Nanobody design against polynucleotide kinase, swap by swap

The target is polynucleotide kinase: MKKHKTIFCDIDGTIFKYRKFETYKTTDPEVTDMARERLIDWRNRGHMIILTTARPEDYRAHTIKELASNGIPYDRLIMGIERGPRYLINDMDPGKPGIRAFAFNLNRDEGMSKVIIKEED

The starting nanobody, numbered sequentially like the target, is: QVQLQESGGGSVQAGGSLTLSCAASGYTDNIVYSGWFRQAPGKENEGVAAIIISKDKITYADSVKGRFTISRDNAKDTVYLRMNSLKPEDTAIYYCASLAFSPDRPFSLNYWGQGTQVTVSS

Predicted complex (target, then binder):
Amino acid sequence: MKKHKTIFCDIDGTIFKYRKFETYKTTDPEVTDMARERLIDWRNRGHMIILTTARPEDYRAHTIKELASNGIPYDRLIMGIERGPRYLINDMDPGKPGIRAFAFNLNRDEGMSKVIIKEED
Amino acid sequence: QVQLQESGGGSVQAGGSLTLSCAASGYTDNIVYSGWFRQAPGKENEGVAAIIISKDKITYADSVKGRFTISRDNAKDTVYLRMNSLKPEDTAIYYCASLAFSPDRPFSLNYWGQGTQVTVSS
């Protein structure tokens, strides 16, 4: 049986090319290389997409409209997180060895063409 | 609910042409993205061409630019991929994909076809 995964994915600089915050409501984002295609493929494989962003919570309606109009799929949207580094902390399965926390650090705006999620049972 | 059905696949010699069709049925009003993906044996799924309907924008993978054309017939809820100047490396199963956003939900519904085989021989 294929194990479905949870993917946490940043928005600005990762899915959308970086823009200064004060320009969000007056500009249209550009989607980075392969970002849309990766997210579509991952959700089609049954993975959950959780978008995370430092955008403040009162930008939620605008952010949802922006994501929808640009065809960005997701299951959850977590807003208002801190701008600094993000840590993912997880246990390991005591009955089976294996890594359960992964991280990818991308250059700003480079897109997601090199991000590969392995299909392990 | 949206169902996608691909057709038009087959075998062709290098340099030839094929047109794939993706017919959508069901509640298609909320579709914001329609596109084609392909998967060759042993390779990752590759986005080939897409229409971002809400932006009136078309995108192509670099490997197919100038050779492939995506179009949409709104009256028939059908998306086409016209493939010219086919190469052996275009051999793959081609899948139609769509995204829909419901007015009452902030997340997308994903739809994926069964796939149609395209084989390009030298």
């Amino acid at each position: 049986m294929k194990k479905h995964k949870t993917i946490f994915c940043d928005i600005d600089g990762t899915i959308f090319k970086y823009r200064k915050f004060e320009t969000y409501k007056t500009t249209d984002p550009e989607v980075t290389d392969m970002a849309r295609e990766r997210l579509i493929d991952w959700r089609n494989r049954g993975h959950m997409i959780i978008l995370t962003t430092a955008r403040p919570e009162d930008y939620r309606a605008h952010t949802i409209k922006e994501l929808a109009s640009n065809g960005i799929p997701y299951d959850r949207l977590i807003m208002g997180i801190e701008r600094g580094p993000r840590y993912l902390i997880n246990d390991m399965d005591p009955g089976k060895p294996g890594i359960r926390a992964f991280a990818f650090n991308l250059n700003r705006d480079e897109g997601m063409s090199k991000v590969i999620i392995k299909e392990e049972d | 609910q949206v169902q996608l059905q691909e057709s038009g696949g087959g075998s062709v010699q290098a340099g030839g042409s094929l047109t794939l069709s993706c017919a959508a049925s069901g509640y298609t009003d909320n579709i914001v993205y329609s596109g084609w993906f392909r998967q060759a044996p042993g390779k990752e799924n590759e986005g080939v061409a897409a229409i971002i309907i809400s932006k009136d924008k078309i995108t192509y993978a670099d490997s197919v630019k100038g050779r492939f054309t995506i179009s949409r017939d709104n009256a028939k809820d059908t998306v086409y991929l016209r493939m010219n100047s086919l190469k052996p490396e275009d051999t793959a199963i081609y899948y139609c994909a769509s995204l829909a956003f419901s007015p009452d939900r902030p997340f997308s519904l994903n739809y994926w076809g069964q796939g149609t085989q395209v084989t390009v021989s030298s």

All structures and effects on binding here are computed predictions, presumably reasonable guesses but not measurements.

What does Ser108Leu do in the binder's CDR3 loop? It is predicted to strengthen binding. Serine's side-chain hydrogen bond to target Arg43 goes, the backbone bond stays, and packing shifts from target Pro73 to Gly71. Binder Pro106 also loses its backbone bond to target Tyr74, so the larger nonpolar side chain apparently outweighs two hydrogen bonds. This candidate becomes the parent sequence, on which further swaps are made.

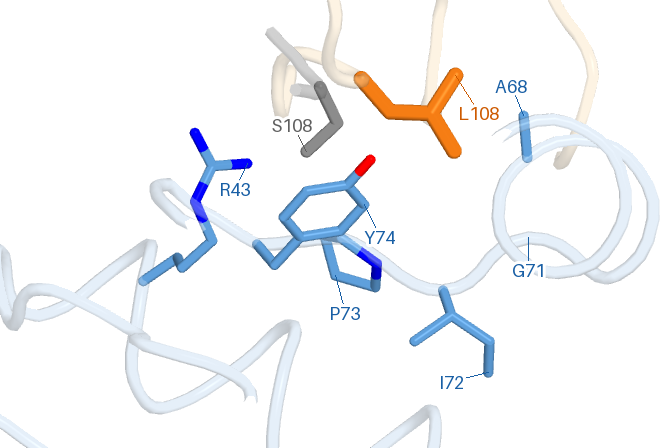
Ser108Leu near target Arg43, Gly71 and Pro73, with the old side chain gray, the new one orange and target residues blue. Dashes in these pictures mark polar contacts in a single prediction; the text goes by what most predictions agree on, which may be fewer bonds.

How does Ile52Trp fare in CDR2? It is predicted to impair binding severely. Isoleucine rests against target Arg36, whereas the tryptophan candidate cannot be placed reliably, perhaps because its double ring has no room.

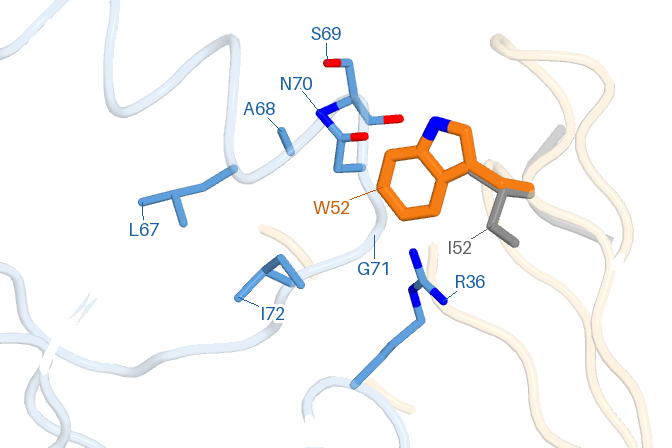
Ile52Trp overlaid on the parent's pose, near target Arg36 and Asn70.

What about Ile52Leu? This swap is predicted to be neutral. The side chain trades contact with target Arg36 for Asn70, seemingly an even exchange between residues of equal size. The parent sequence keeps isoleucine.

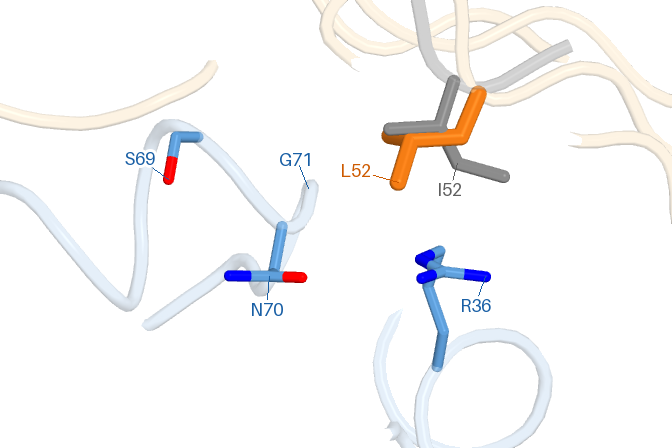
Ile52Leu near target Arg36 and Asn70.

Back in CDR3, what follows from Leu108Val? The candidate is a much poorer predicted binder. Valine touches target Ala68 and Pro73 instead of Gly71, and the backbone hydrogen bond to Arg43 disappears. Branching next to the backbone may bend the loop away from that bond.

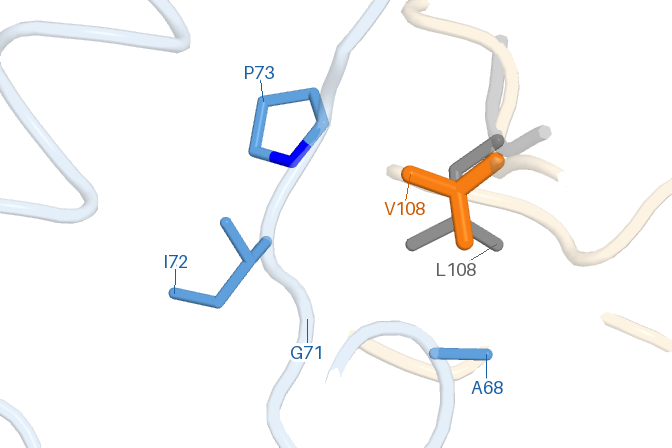
Leu108Val near target Ala68, Gly71 and Pro73.

What happens with Lys55Glu + Leu99Tyr, in CDR2 and CDR3? The pair is predicted to weaken binding greatly. In the parent sequence, Lys55 forms a salt bridge with target Asp28, and Leu99 lies against target Ile40, Gly71 and Pro73. No dependable complex emerges after the swaps, which could reflect charge repulsion, crowding or both.

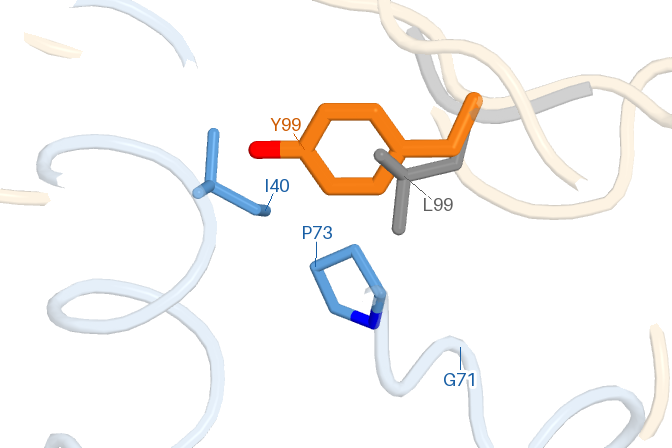
Leu99Tyr overlaid on the parent's pose, near target Ile40, Gly71 and Pro73.

How does CDR3 take Asp104Glu + Pro106Gln? Together they are predicted to improve binding. Before and after, position 104 makes no lasting target contact and position 106 only grazes target Ile64 and Tyr74, so their own contacts do not explain the gain. Binder Leu108 now also reaches target Ala68 and Ile72, suggesting that the loop settles differently. Both swaps join the parent sequence.

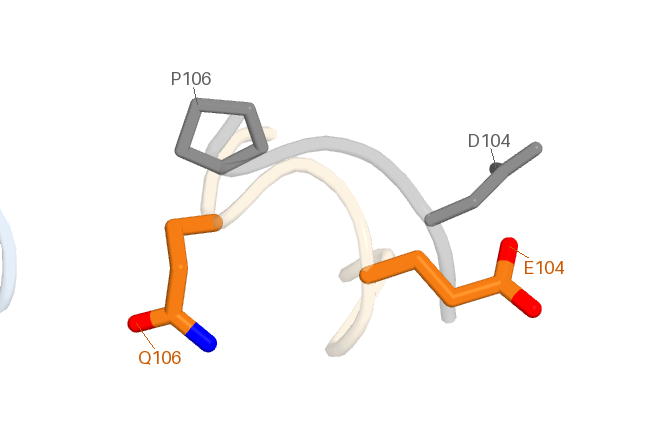
Asp104Glu + Pro106Gln, with no target residue near enough to draw.

What comes of Tyr33Phe + Phe101Ser, in CDR1 and CDR3? This candidate is predicted to bind far more weakly. The ring at 33 still meets target Arg36 and Ile40, but serine gives up the contact that Phe101 makes with target Ala68, and binder Leu108 slips off target Ile72. Lost packing may matter, though this pair alone cannot divide the blame.

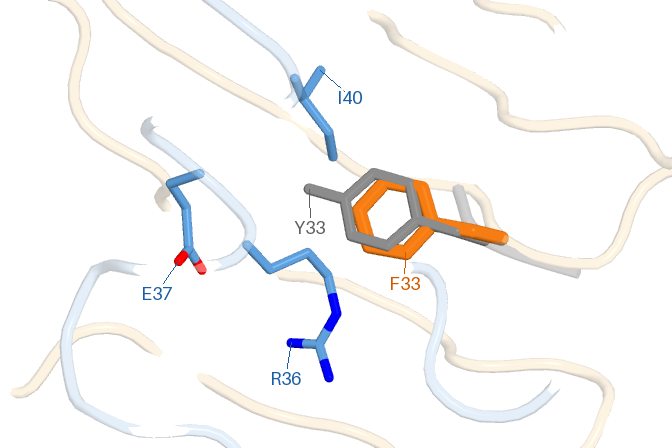
Tyr33Phe near target Arg36, Glu37 and Ile40.

What is the effect of Asn110Gln in CDR3? Predicted binding is about the same. Asparagine hydrogen bonds to target Arg43, Asn44 and the backbone of Ile40. The longer amide loses the Asn44 bond but keeps the other two and leans on Ile40, which may compensate. Asn110 stays.

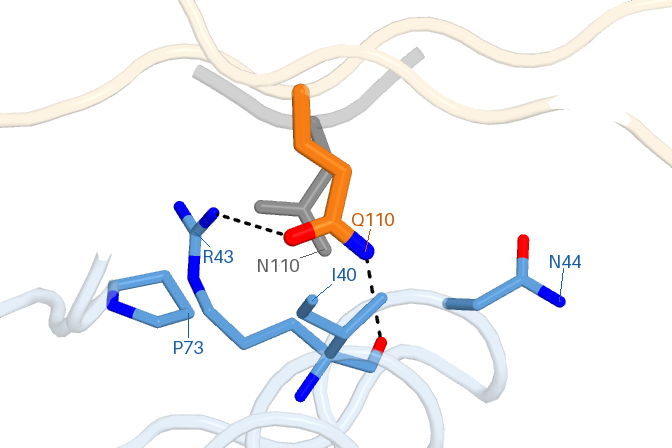
Asn110Gln near target Ile40, Arg43 and Asn44.

And Ser54Leu + Asn110Trp, in CDR2 and CDR3? The combination is predicted to be strongly deleterious, and its position on the target is uncertain. Leucine lacks the hydroxyl with which Ser54 bonds to the backbone of target Ser69, while tryptophan replaces a compact, well-bonded amide with a bulky ring. Either change could be responsible.

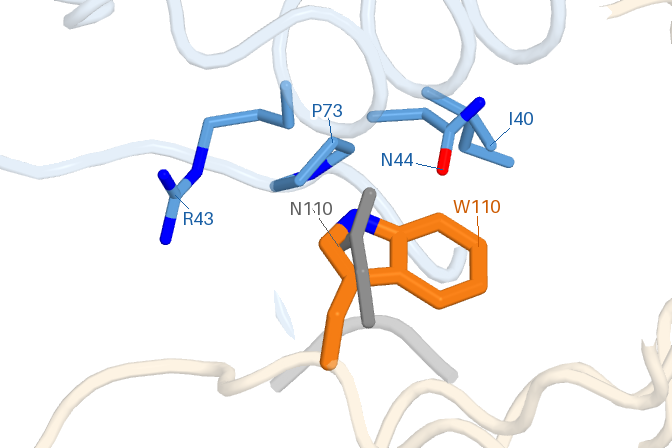
Asn110Trp near target Ile40, Arg43 and Asn44.

What does Tyr33Phe do alone? It gives a poorer predicted binder. Both rings lie against target Arg36 and Ile40, so the contacts do not reveal why the hydroxyl helps. The drop is smaller than with Tyr33Phe + Phe101Ser, which suggests that the serine adds harm of its own.

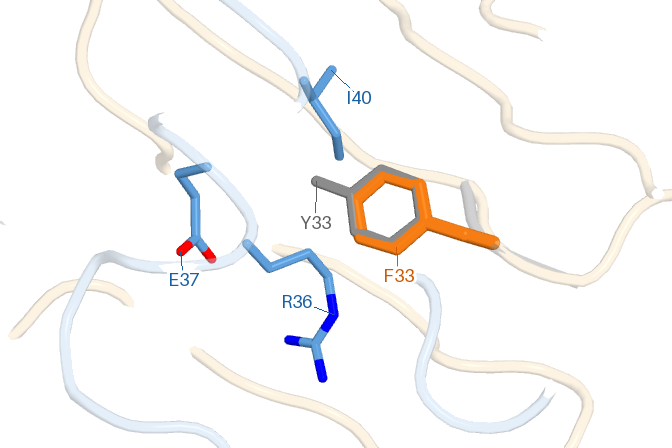
Tyr33Phe beside target Arg36, Glu37 and Ile40.

How does Leu108Tyr compare with the parent sequence? It is predicted to bind about equally well. Leucine by now touches target Ala68, Gly71, Ile72 and Pro73. Tyrosine trades Gly71 for Tyr74, keeps the backbone bond to Arg43, and adds hydrogen bonds to the backbones of Ala68 and Ile72. Those bonds may only repay the cost of stripping water from the hydroxyl. Leucine is retained.

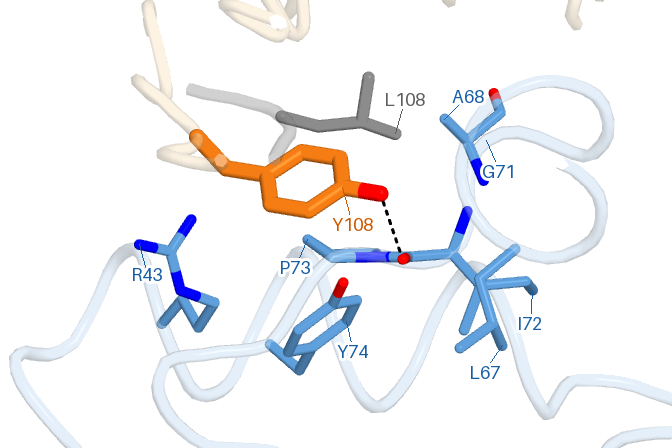
Leu108Tyr near target Arg43, Ala68, Ile72 and Tyr74.

Where does Asn110Phe lead? It is predicted to weaken binding sharply, leaving no trustworthy bound arrangement. A phenyl ring cannot reproduce the amide's hydrogen bonds to target Ile40, Arg43 and Asn44. Since glutamine is tolerated, this site seems to need a slim polar group.

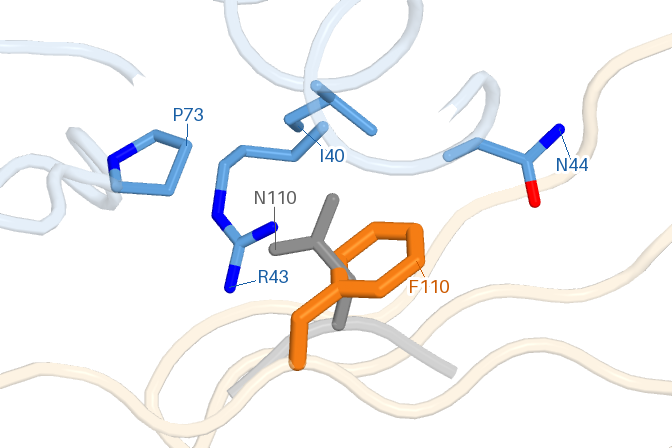
Asn110Phe near target Ile40, Arg43 and Asn44.

What about Leu99Tyr by itself? The candidate is a far poorer predicted binder, again with no reliable placement. This swap therefore does damage without Lys55Glu, whose own effect remains unknown. The space that leucine fills against target Ile40, Gly71 and Pro73 is probably too tight for tyrosine.

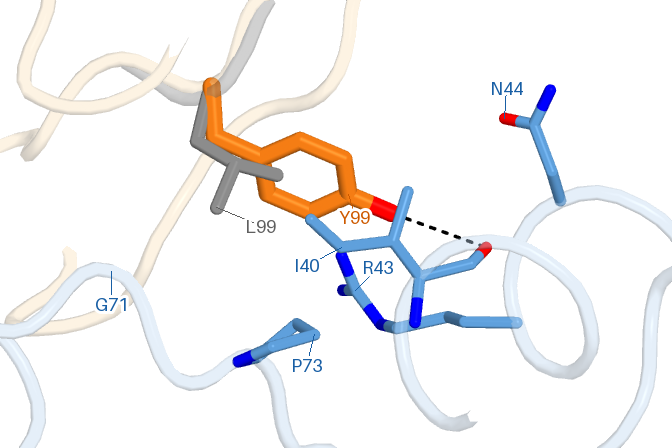
Leu99Tyr near target Ile40, Gly71 and Pro73.

How does the binder respond to Leu108Glu? The swap is predicted to be highly deleterious. The backbone bond to target Arg43 survives, as does packing with Ala68 and Pro73, but contact with Gly71 and Ile72 is lost. A carboxylate is probably costly to bury among nonpolar side chains and backbone carbonyls.

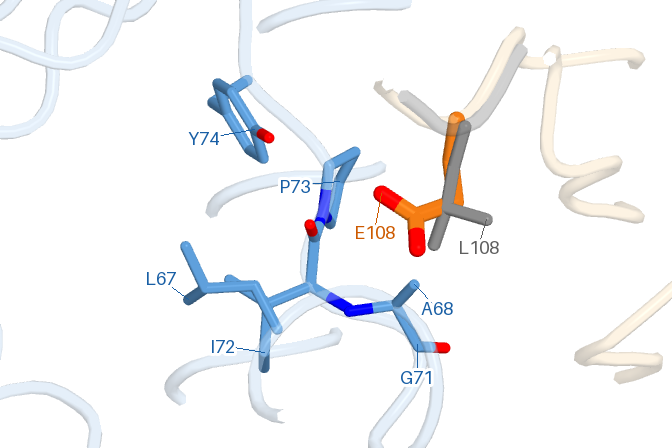
Leu108Glu near target Ala68, Gly71, Ile72 and Pro73.

What does Leu99Ile change? It is predicted to impair binding greatly. Isoleucine still touches target Ile40 and Pro73 but misses Gly71, and binder Phe101 loses target Ala68. With size and hydrophobicity essentially unchanged, the likely cause is where the side chain branches.

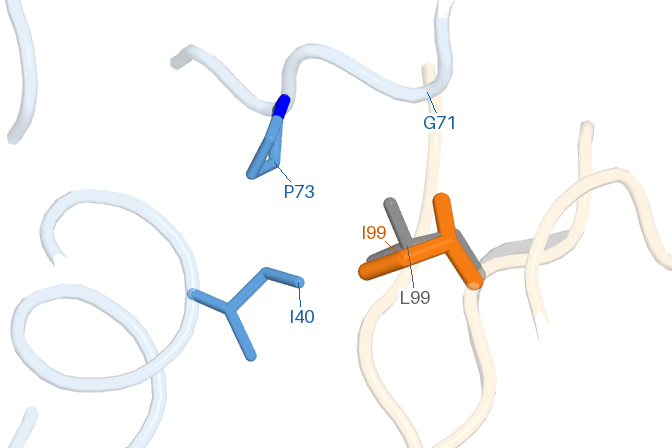
Leu99Ile near target Ile40, Gly71 and Pro73.

How does Phe107Leu fare in CDR3? This candidate is predicted to bind more tightly. Phenylalanine contacts only target Tyr74 in the parent sequence, while leucine meets both Tyr74 and Asp75. The smaller side chain may sit more snugly, although binder Glu44 loses touch with target Ile116. The swap is carried forward.

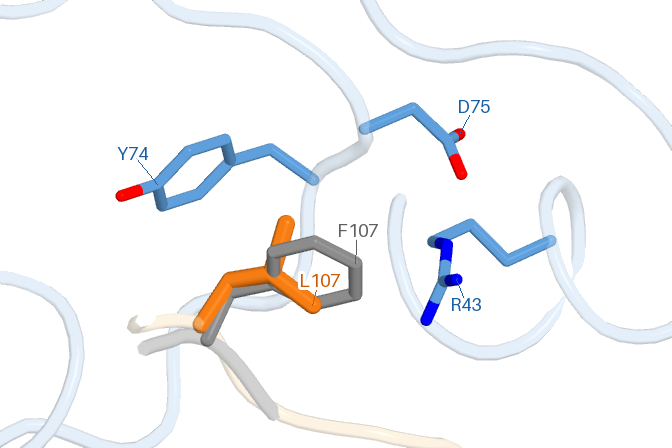
Phe107Leu near target Arg43, Tyr74 and Asp75.

What results from Phe101Trp in the same loop? It is predicted to be neutral. The larger ring keeps the contact with target Ala68 and extends to Ile64, but the added surface apparently brings no net benefit. Phe101 remains.

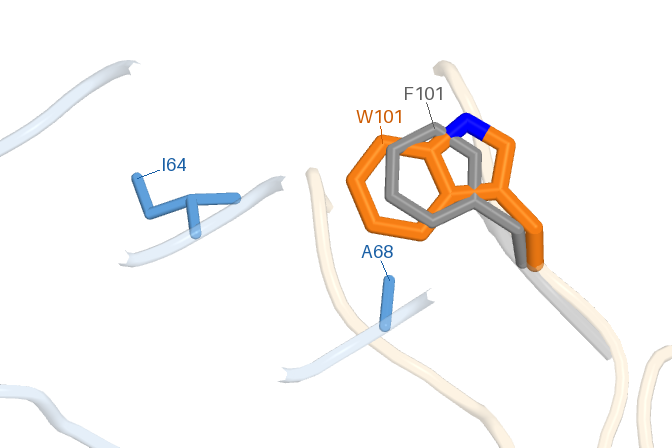
Phe101Trp near target Ile64 and Ala68.

The best design overall carries Asp104Glu + Pro106Gln + Phe107Leu + Ser108Leu, all in CDR3, and is a far better predicted binder than the starting nanobody: QVQLQESGGGSVQAGGSLTLSCAASGYTDNIVYSGWFRQAPGKENEGVAAIIISKDKITYADSVKGRFTISRDNAKDTVYLRMNSLKPEDTAIYYCASLAFSPERQLLLNYWGQGTQVTVSS

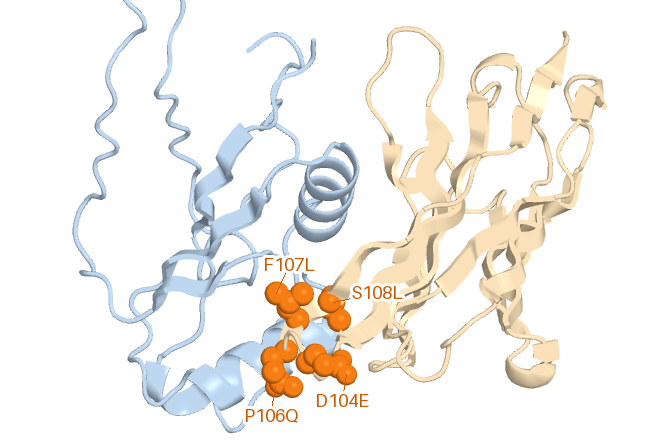
The whole final complex, with the target pale blue, the binder pale orange and the changed side chains as orange spheres.

The predictions favor a binder whose CDR3 covers target Ile40, Ala68 and Gly71 through Asp75 with well-fitted, mostly nonpolar side chains. That means leucine at binder positions 99 and 107, phenylalanine or tryptophan at 101, and leucine or tyrosine at 108, with its backbone bonded to target Arg43. Beside this patch, binder position 110 calls for an amide that bonds to target Arg43 and the Ile40 backbone. Binder Glu104 and Gln106 are supported only as a pair.

Outside CDR3, the predictions favor tyrosine at binder position 33 and isoleucine or leucine at 52. The modelled interface also keeps binder Ser54 bonded to target Ser69, binder Lys55 paired with target Asp28, and the untested framework residues Phe37, Glu44, Asn45 and Trp112 along the target helix from Glu37 to Arg45. The choices to avoid are tryptophan at 52, aromatic rings at 99 or 110, branching next to the backbone at 99 or 108, and a negative charge at 108.